Engineer: The target is ribosylnicotinamide kinase from Bacteroidota: MEKIPEQSEFDGLRIVLYGPESTGKSTLANQLAAHYQEPQVSEFARVYLQEKMDRTGTVCSFGDIVPIAIGQRESENKAATQAGRLLFCDTDILETYVYSTIYFNRAPQELVRSLKASSYDLYLLMDIDTKWTPDDLRDRPQERKSIFKKFQQTLEEFKQPYKIITELGHQRFLNAIAAIDDLLL

The starting design is a 67-residue minibinder: GLTEEQRALLRQDAPEISIFRNMALAFLERQADSKDDSEEGRANRADAERFLERFFDALRAKRAARQ

Predicted structure:
């Protein structure tokens, strides 16, 4: 059974861009990385699932959850070797856990084990209830519960430090900088 | 499971399918394939089949508009 690697040692701060898809996580991660001149970790699930779709014409299965988490952690560990004071993670394995629980009603035990052993310094939870029209959320039996609320509840379940990043565009970027600068003091 | 035609539609749209869409389709496929014959199970299956039909009808319409 393949194991999710432990986090590499890193003296700086791990900042995670976290939240529902289509909330601008990757754009904000790019902006923050450029502003602080630090590396970012790309979202591995997108690359993994696109390759699977291209190769087989099939969508995600429960068996993909651990491989996705492994790839995400490997990318995080590699980027940590290049970081100085900050590492910007465009998602992390907690987001993988959220998706697993929403769409498969369970999570692999290896993912839970790894999450309990993981440490992140701040999650920037992307807010979807400000001035932005929600993107294409599908009607499902669980639609009564906000996907955003699930992301927030999971942070609280695992006792992760977080701030909700409000606004859009440039103001959102400034709000994220303020939160990170505050942490650096 | 998804039909051959449905898979072909996904591959044609495939330069980028969002993670949300990918996982939502996985959920709906499982619901549509469910053998739960309780009243709730039948309702969930019918809902899943309806949502899948709407999704793929939209993809078909998108393809037709390009022709």
């Amino acid at each position: 059974m393949e194991k999710i690697p432990e986090q590499s040692e890193f003296d700086g701060l791990r900042i995670v861009l976290y939240g529902p898809e289509s909330t601008g996580k990757s754009t904000l991660a790019n902006q923050l990385a450029a502003h602080y001149q630090e590396p970012q970790v790309s979202e591995f699930a997108r690359v993994y699932l696109q390759e699977k779709m291209d190769r087989t014409g099939t969508v995600c299965s429960f068996g993909d959850i651990v491989p996705i988490a492994i790839g995400q952690r490997e990318s995080e560990n590699k980027a940590a070797t290049q970081a100085g004071r900050l590492l910007f993670c465009d998602t992390d394995i907690l987001e993988t856990y959220v998706y697993s629980t929403i769409y498969f009603n369970r999570a692999p035990q290896e993912l839970v084990r790894s999450l309990k052993a993981s440490s992140y310094d701040l999650y920037l939870l992307m807010d979807i209830d400000t001035k932005w029209t929600p993107d294409d959320l599908r009607d499902r039996p669980q639609e009564r519960k906000s996907i955003f609320k699930k992301f927030q509840q999971t942070l609280e379940e695992f006792k992760q430090p977080y701030k909700i990043i409000t606004e859009l565009g440039h103001q959102r970027f400034l709000n994220a900088i303020a939160a990170i600068d505050d942490l650096l003091l | 499971g998804l039909t051959e035609e449905q898979r072909a539609l996904l591959r044609q749209d495939a330069p980028e399918i969002s993670i949300f869409r990918n996982m939502a389709l996985a959920f709906l496929e499982r619901q549509a394939d469910s053998k739960d014959d309780s009243e709730e199970g039948r309702a969930n299956r019918a809902d899943a089949e309806r949502f899948l039909e709407r999704f793929f009808d939209a993809l078909r319409a998108k393809r037709a508009a390009r022709q």

How does it sit?

Analyst: Every structure and outcome here is computed rather than measured. The binder's second helix makes most of the contacts, running from Ile19, beside target Ala45 and Tyr99, to Arg30, beside target Tyr103 and Phe104. Its first helix rests near target Met53 and Gly57.

Engineer: The first step combines Arg21 to Tyr and Asn22 to Leu. Arg21 grazes target Asp136, while Asn22 touches target Leu49 and Val59 and hydrogen-bonds to the Cys60 backbone. Does the pair undermine the existing fit?

Analyst: Yes, it undermines predicted binding. No reliable pose emerges, possibly because leucine's side chain cannot make that hydrogen bond. The start remains the current lead.

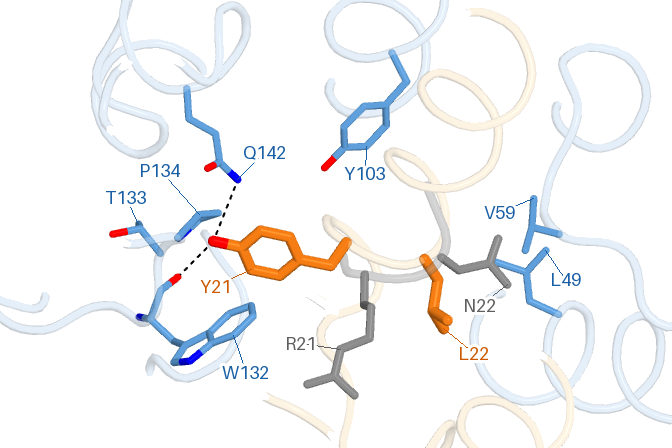
Arg21 to Tyr and Asn22 to Leu, with old side chains gray, new ones orange, and target residues including Leu49 and Val59 blue. Here and below, any dashes link polar atoms that lie close in one sampled model; a bond that most other predictions lack is treated as absent in the text.

Engineer: Glu16 has no stable target partner. What does Glu16 to Trp do to binding?

Analyst: Nothing notable; predicted binding holds steady, and the edit is dropped. Trp16 hydrogen-bonds to target Arg46 through its own backbone, so the ring seems to add little.

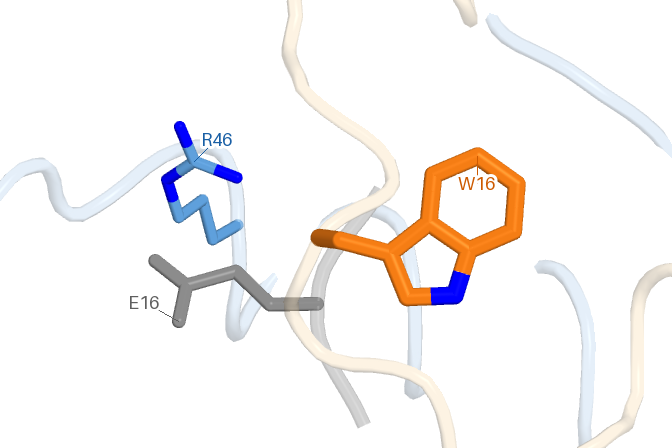
Glu16 to Trp with target Arg46, the old binder overlaid on the new pose.

Engineer: Arg21 brushes target Asp136, and Arg30 hydrogen-bonds to the target's Tyr103 backbone and touches Phe104. Is binding impaired by Arg21 to Val with Arg30 to Pro?

Analyst: Yes, it's predicted to be impaired, with no dependable placement. Proline may disrupt the helix, though either edit could be responsible.

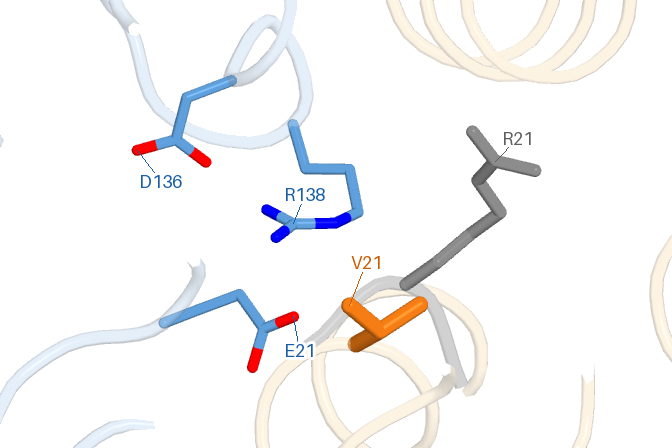
Arg21 to Val with target Glu21, Asp136 and Arg138.

Engineer: What happens with Ala26 to Glu, Gln31 to Phe and Arg54 to Lys? Ala26 meets target Val59, Gln31 has no regular partner, and Arg54 skims target Asp139.

Analyst: Predicted binding deteriorates, and the pose is uncertain. Glutamate may be too large and polar beside target Val59, but that edit isn't isolated.

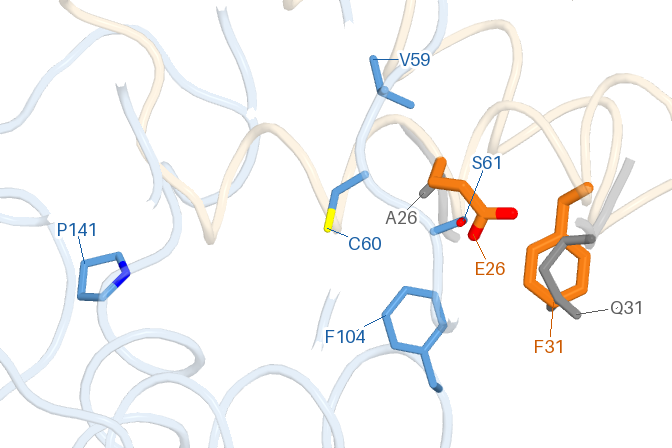
Ala26 to Glu and Gln31 to Phe with target Val59, Cys60 and Phe104.

Engineer: Ile19 nestles among target Glu43, Ala45, Arg46, Leu49 and Tyr99. What's the effect of Ile19 to His?

Analyst: Negative, by prediction. The binder finds no convincing position, suggesting that a polar ring fits this pocket poorly.

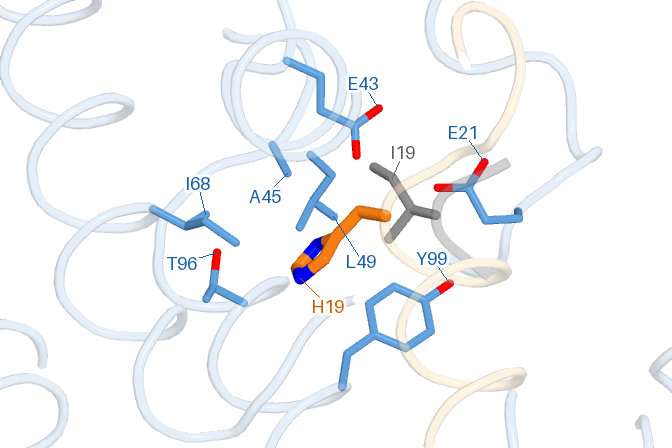
Ile19 to His with target Glu43, Ala45, Leu49 and Tyr99.

Engineer: Asn22 bonds to the target's Cys60 backbone. Does Asn22 to Leu alone undermine the current lead?

Analyst: Yes, it undermines modelled binding and leaves the pose unresolved. Leucine is similar in size, so the amide's hydrogen bond probably matters.

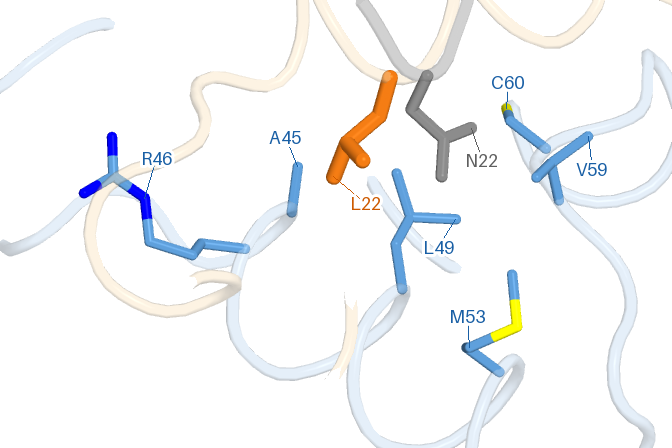
Asn22 to Leu with target Leu49, Val59 and Cys60.

Engineer: What do Phe20 to Tyr, Ala26 to Val and Phe55 to Tyr do? Phe20 contacts target Glu21, Tyr103, Arg138 and Ile147, Ala26 meets target Val59, and Phe55 has no lasting contact.

Analyst: They weaken predicted binding, leaving no trustworthy pose. Added bulk at binder position 20 or 26 may crowd the interface.

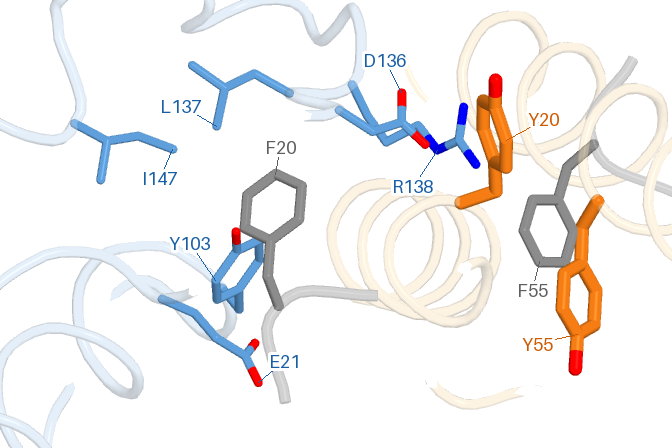
Phe20 to Tyr and Phe55 to Tyr, overlaid on the earlier pose, with target Glu21, Tyr103 and Leu137.

Engineer: Ile19 still occupies the pocket between target Ala45, Leu49 and Tyr99. Is binding impaired by Ile19 to Val?

Analyst: Not at all; predicted binding is greatly enhanced, making this the current lead. Val19 touches target Ala45 and Arg46, and the backbone of binder Pro15 gains a hydrogen bond to that arginine. A smaller hydrophobic side chain may let the binder seat better.

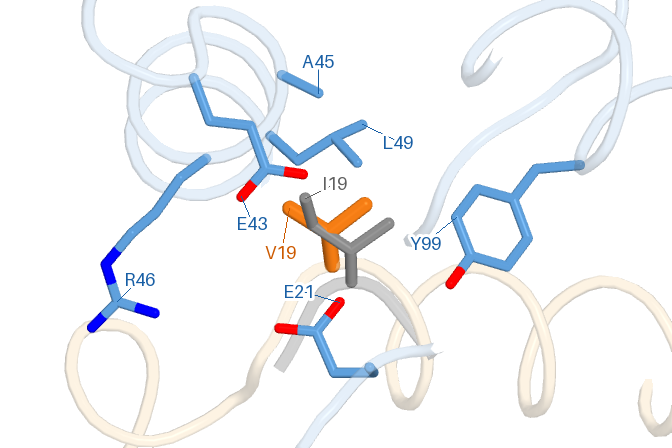
Ile19 to Val with target Ala45, Arg46, Leu49 and Tyr99.

Engineer: Phe20 now touches target Glu21 and Tyr99, and Met23 touches target Cys60, Tyr99 and Tyr103. What happens with Phe20 to Gln and Met23 to Phe?

Analyst: Predicted binding improves, and both edits join the current lead. Gln20 hydrogen-bonds to target Tyr103 and the Glu21 backbone, while Phe23 additionally reaches target Leu49, Ile65 and Phe104. Polar pairing, fuller hydrophobic packing or both could explain it.

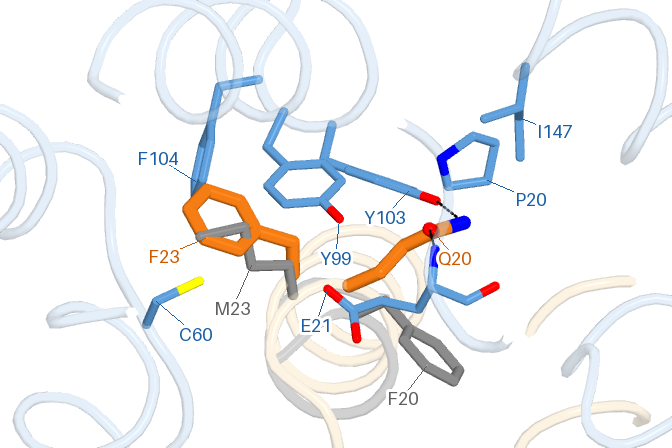
Phe20 to Gln and Met23 to Phe with target Glu21, Tyr99, Tyr103 and Phe104.

Engineer: Do Arg7 to Leu, Leu25 to Ile and Arg30 to Asp undermine that design? The old residues contact target Gly57, Val59 and the Tyr103 backbone, respectively.

Analyst: Yes, they undermine computed binding. Ile25 keeps its partner, but Leu7 hardly reaches target Gly57 and Asp30 loses the hydrogen bond. The arginines' reach may be what's missing.

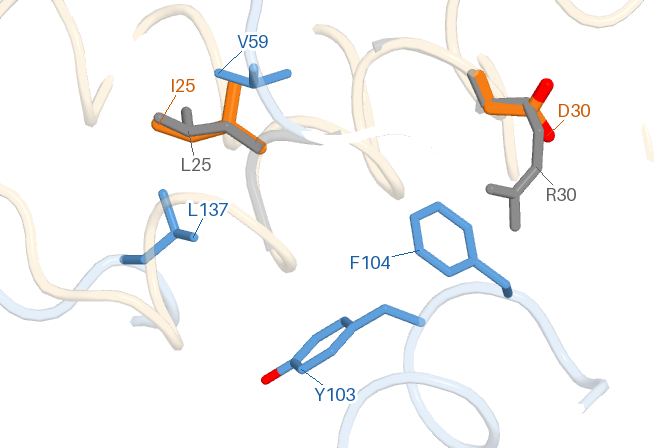
Leu25 to Ile and Arg30 to Asp with target Val59, Tyr103 and Phe104.

Engineer: Gln20 bonds to target Glu21 and Tyr103, while Arg21 forms a salt bridge with target Asp135 and touches Leu137. What do Gln20 to Glu and Arg21 to Glu do?

Analyst: They weaken predicted binding. Glu20 keeps the hydrogen bonds and pairs with target Arg138, but Glu21 on the binder disengages, and some first-helix contacts disappear. Those losses may outweigh the new salt bridge.

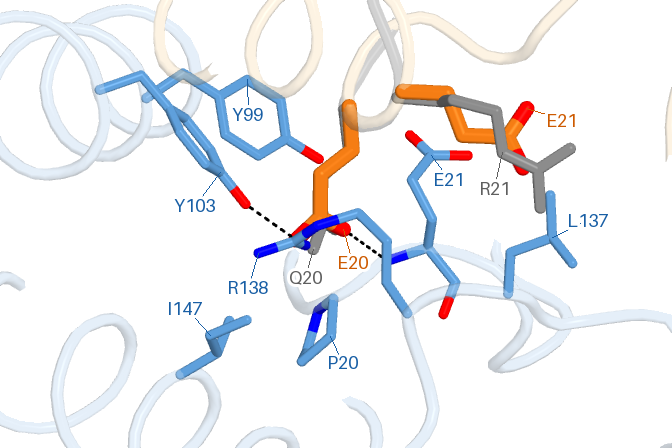
Gln20 to Glu and Arg21 to Glu with target Tyr103, Leu137 and Arg138.

Engineer: From those same contacts, with Phe51 against target Leu137, is binding impaired by Gln20 to Glu, Arg21 to Asp and Phe51 to Arg?

Analyst: No, it's predicted to be preserved, and the current lead stays. Asp21 pairs with target Arg138, and Arg51 with target Asp139 and Glu143. Nearby like charges, target Glu21 and Arg140 respectively, may offset those gains.

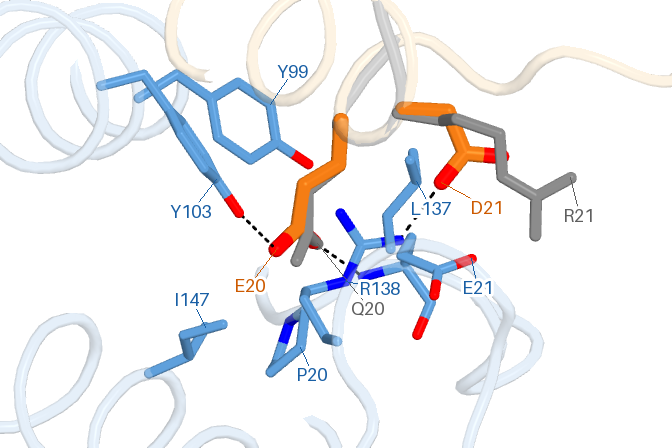
Gln20 to Glu and Arg21 to Asp with target Glu21, Tyr103 and Arg138.

Engineer: What's the effect of Phe51 to Arg alone, replacing the ring against target Leu137?

Analyst: Neutral, as modelled, so it isn't kept. A salt bridge to target Glu143 appears merely to compensate for lost packing.

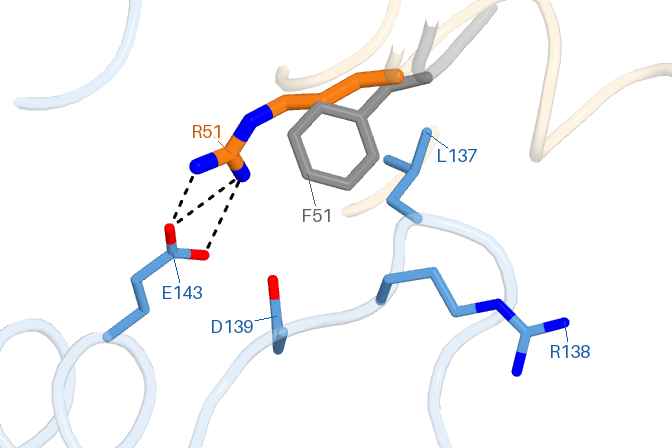
Phe51 to Arg with target Leu137 and Glu143.

Engineer: Do Arg11 to Ile, Arg21 to His and Ala24 to Leu undermine the current lead? Arg11 meets target Gly57, Arg21 target Asp135 and Leu137, and Ala24 target Tyr103.

Analyst: No, the variant keeps pace in prediction without replacing it. Ile11 touches target Thr56 and Gly57, His21 hydrogen-bonds to target Glu21, and Leu24 stays on target Tyr103. It looks like an even trade.

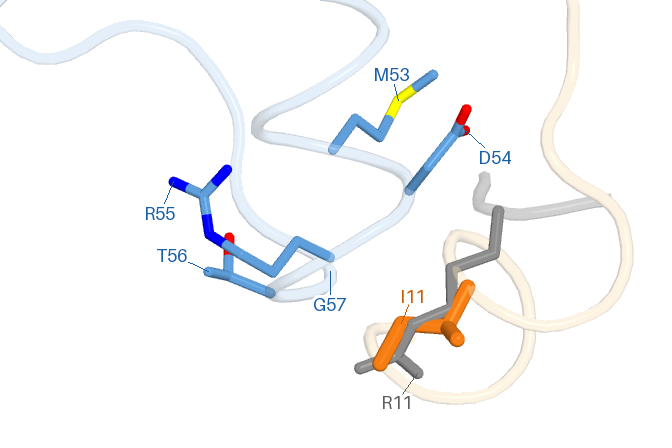
Arg11 to Ile with target Thr56 and Gly57.

Engineer: What happens with Gln12 to Ala, Glu29 to Leu and Phe51 to Arg? Gln12 has no consistent partner, Glu29 grazes target Val59, and Phe51 touches target Leu137.

Analyst: Predicted binding improves, and all three enter the current lead. Arg51 bonds to the target's Leu137 backbone and pairs with Glu143, despite nearby Arg140. Binder Arg21 gains a salt bridge to target Asp136. Yet Arg51 alone is neutral, and Ala12 and Leu29 add no contacts, so the contacts don't fully explain the gain.

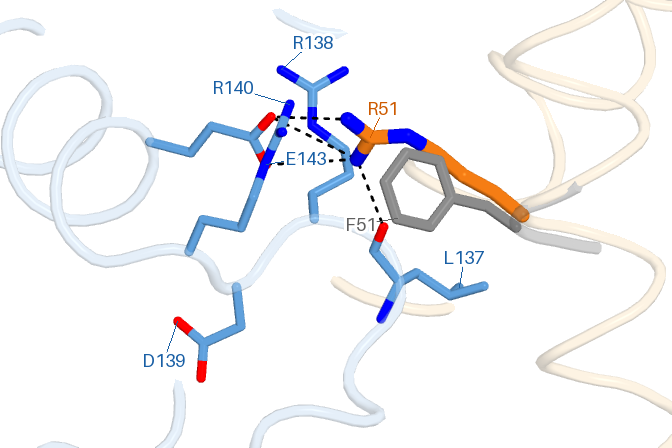
Phe51 to Arg with target Leu137, Arg140 and Glu143.

Engineer: Val19 now lies against target Glu43, Ala45, Arg46 and Tyr99. What's the effect of Val19 to Arg?

Analyst: Strongly negative for predicted binding. Arg19 forms salt bridges with target Glu43 and Glu95, but burying such a long, charged side chain probably costs more than they return.

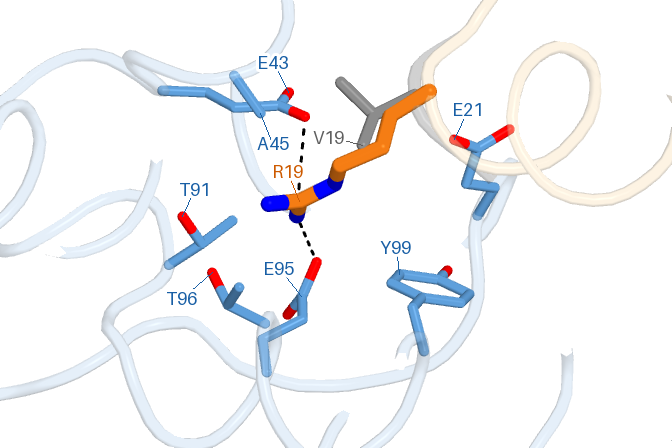
Val19 to Arg with target Glu43, Glu95 and Tyr99.

Engineer: Which design ranks best overall?

Analyst: The one carrying Gln12 to Ala, Ile19 to Val, Phe20 to Gln, Met23 to Phe, Glu29 to Leu and Phe51 to Arg. It has a confidently modelled interface and is predicted to bind far better than the start: GLTEEQRALLRADAPEISVQRNFALAFLLRQADSKDDSEEGRANRADAERRLERFFDALRAKRAARQ

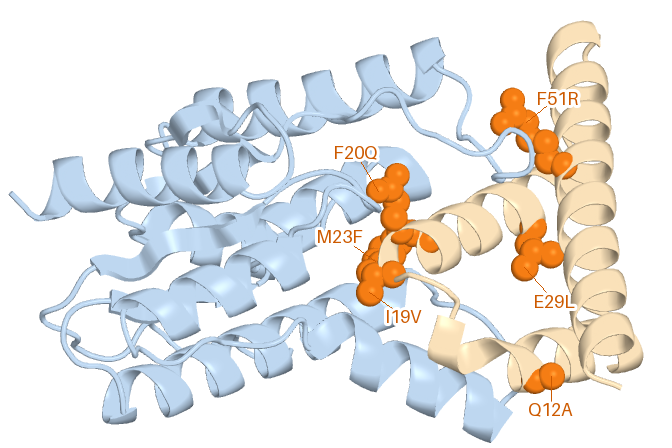
The final complex, with the target pale blue, the binder pale orange and side chains that differ from the start as orange spheres.

Engineer: What does this target want from a binder?

Analyst: The predictions favor a second helix with a small hydrophobic residue at position 19, where valine beats isoleucine and both histidine and arginine do harm. They favor Asn22 for its bond to the target's Cys60 backbone. Polar Gln20 and aromatic Phe23 help as a pair around target Tyr99 and Tyr103.

On less direct evidence, they favor keeping Ala26 small and retaining Arg7 and Arg30, which reach the target's backbone. Binder position 21 tolerates some changes, and Arg51 accompanies a gain only alongside Ala12 and Leu29. They argue against sacrificing fit for salt bridges, especially at position 19.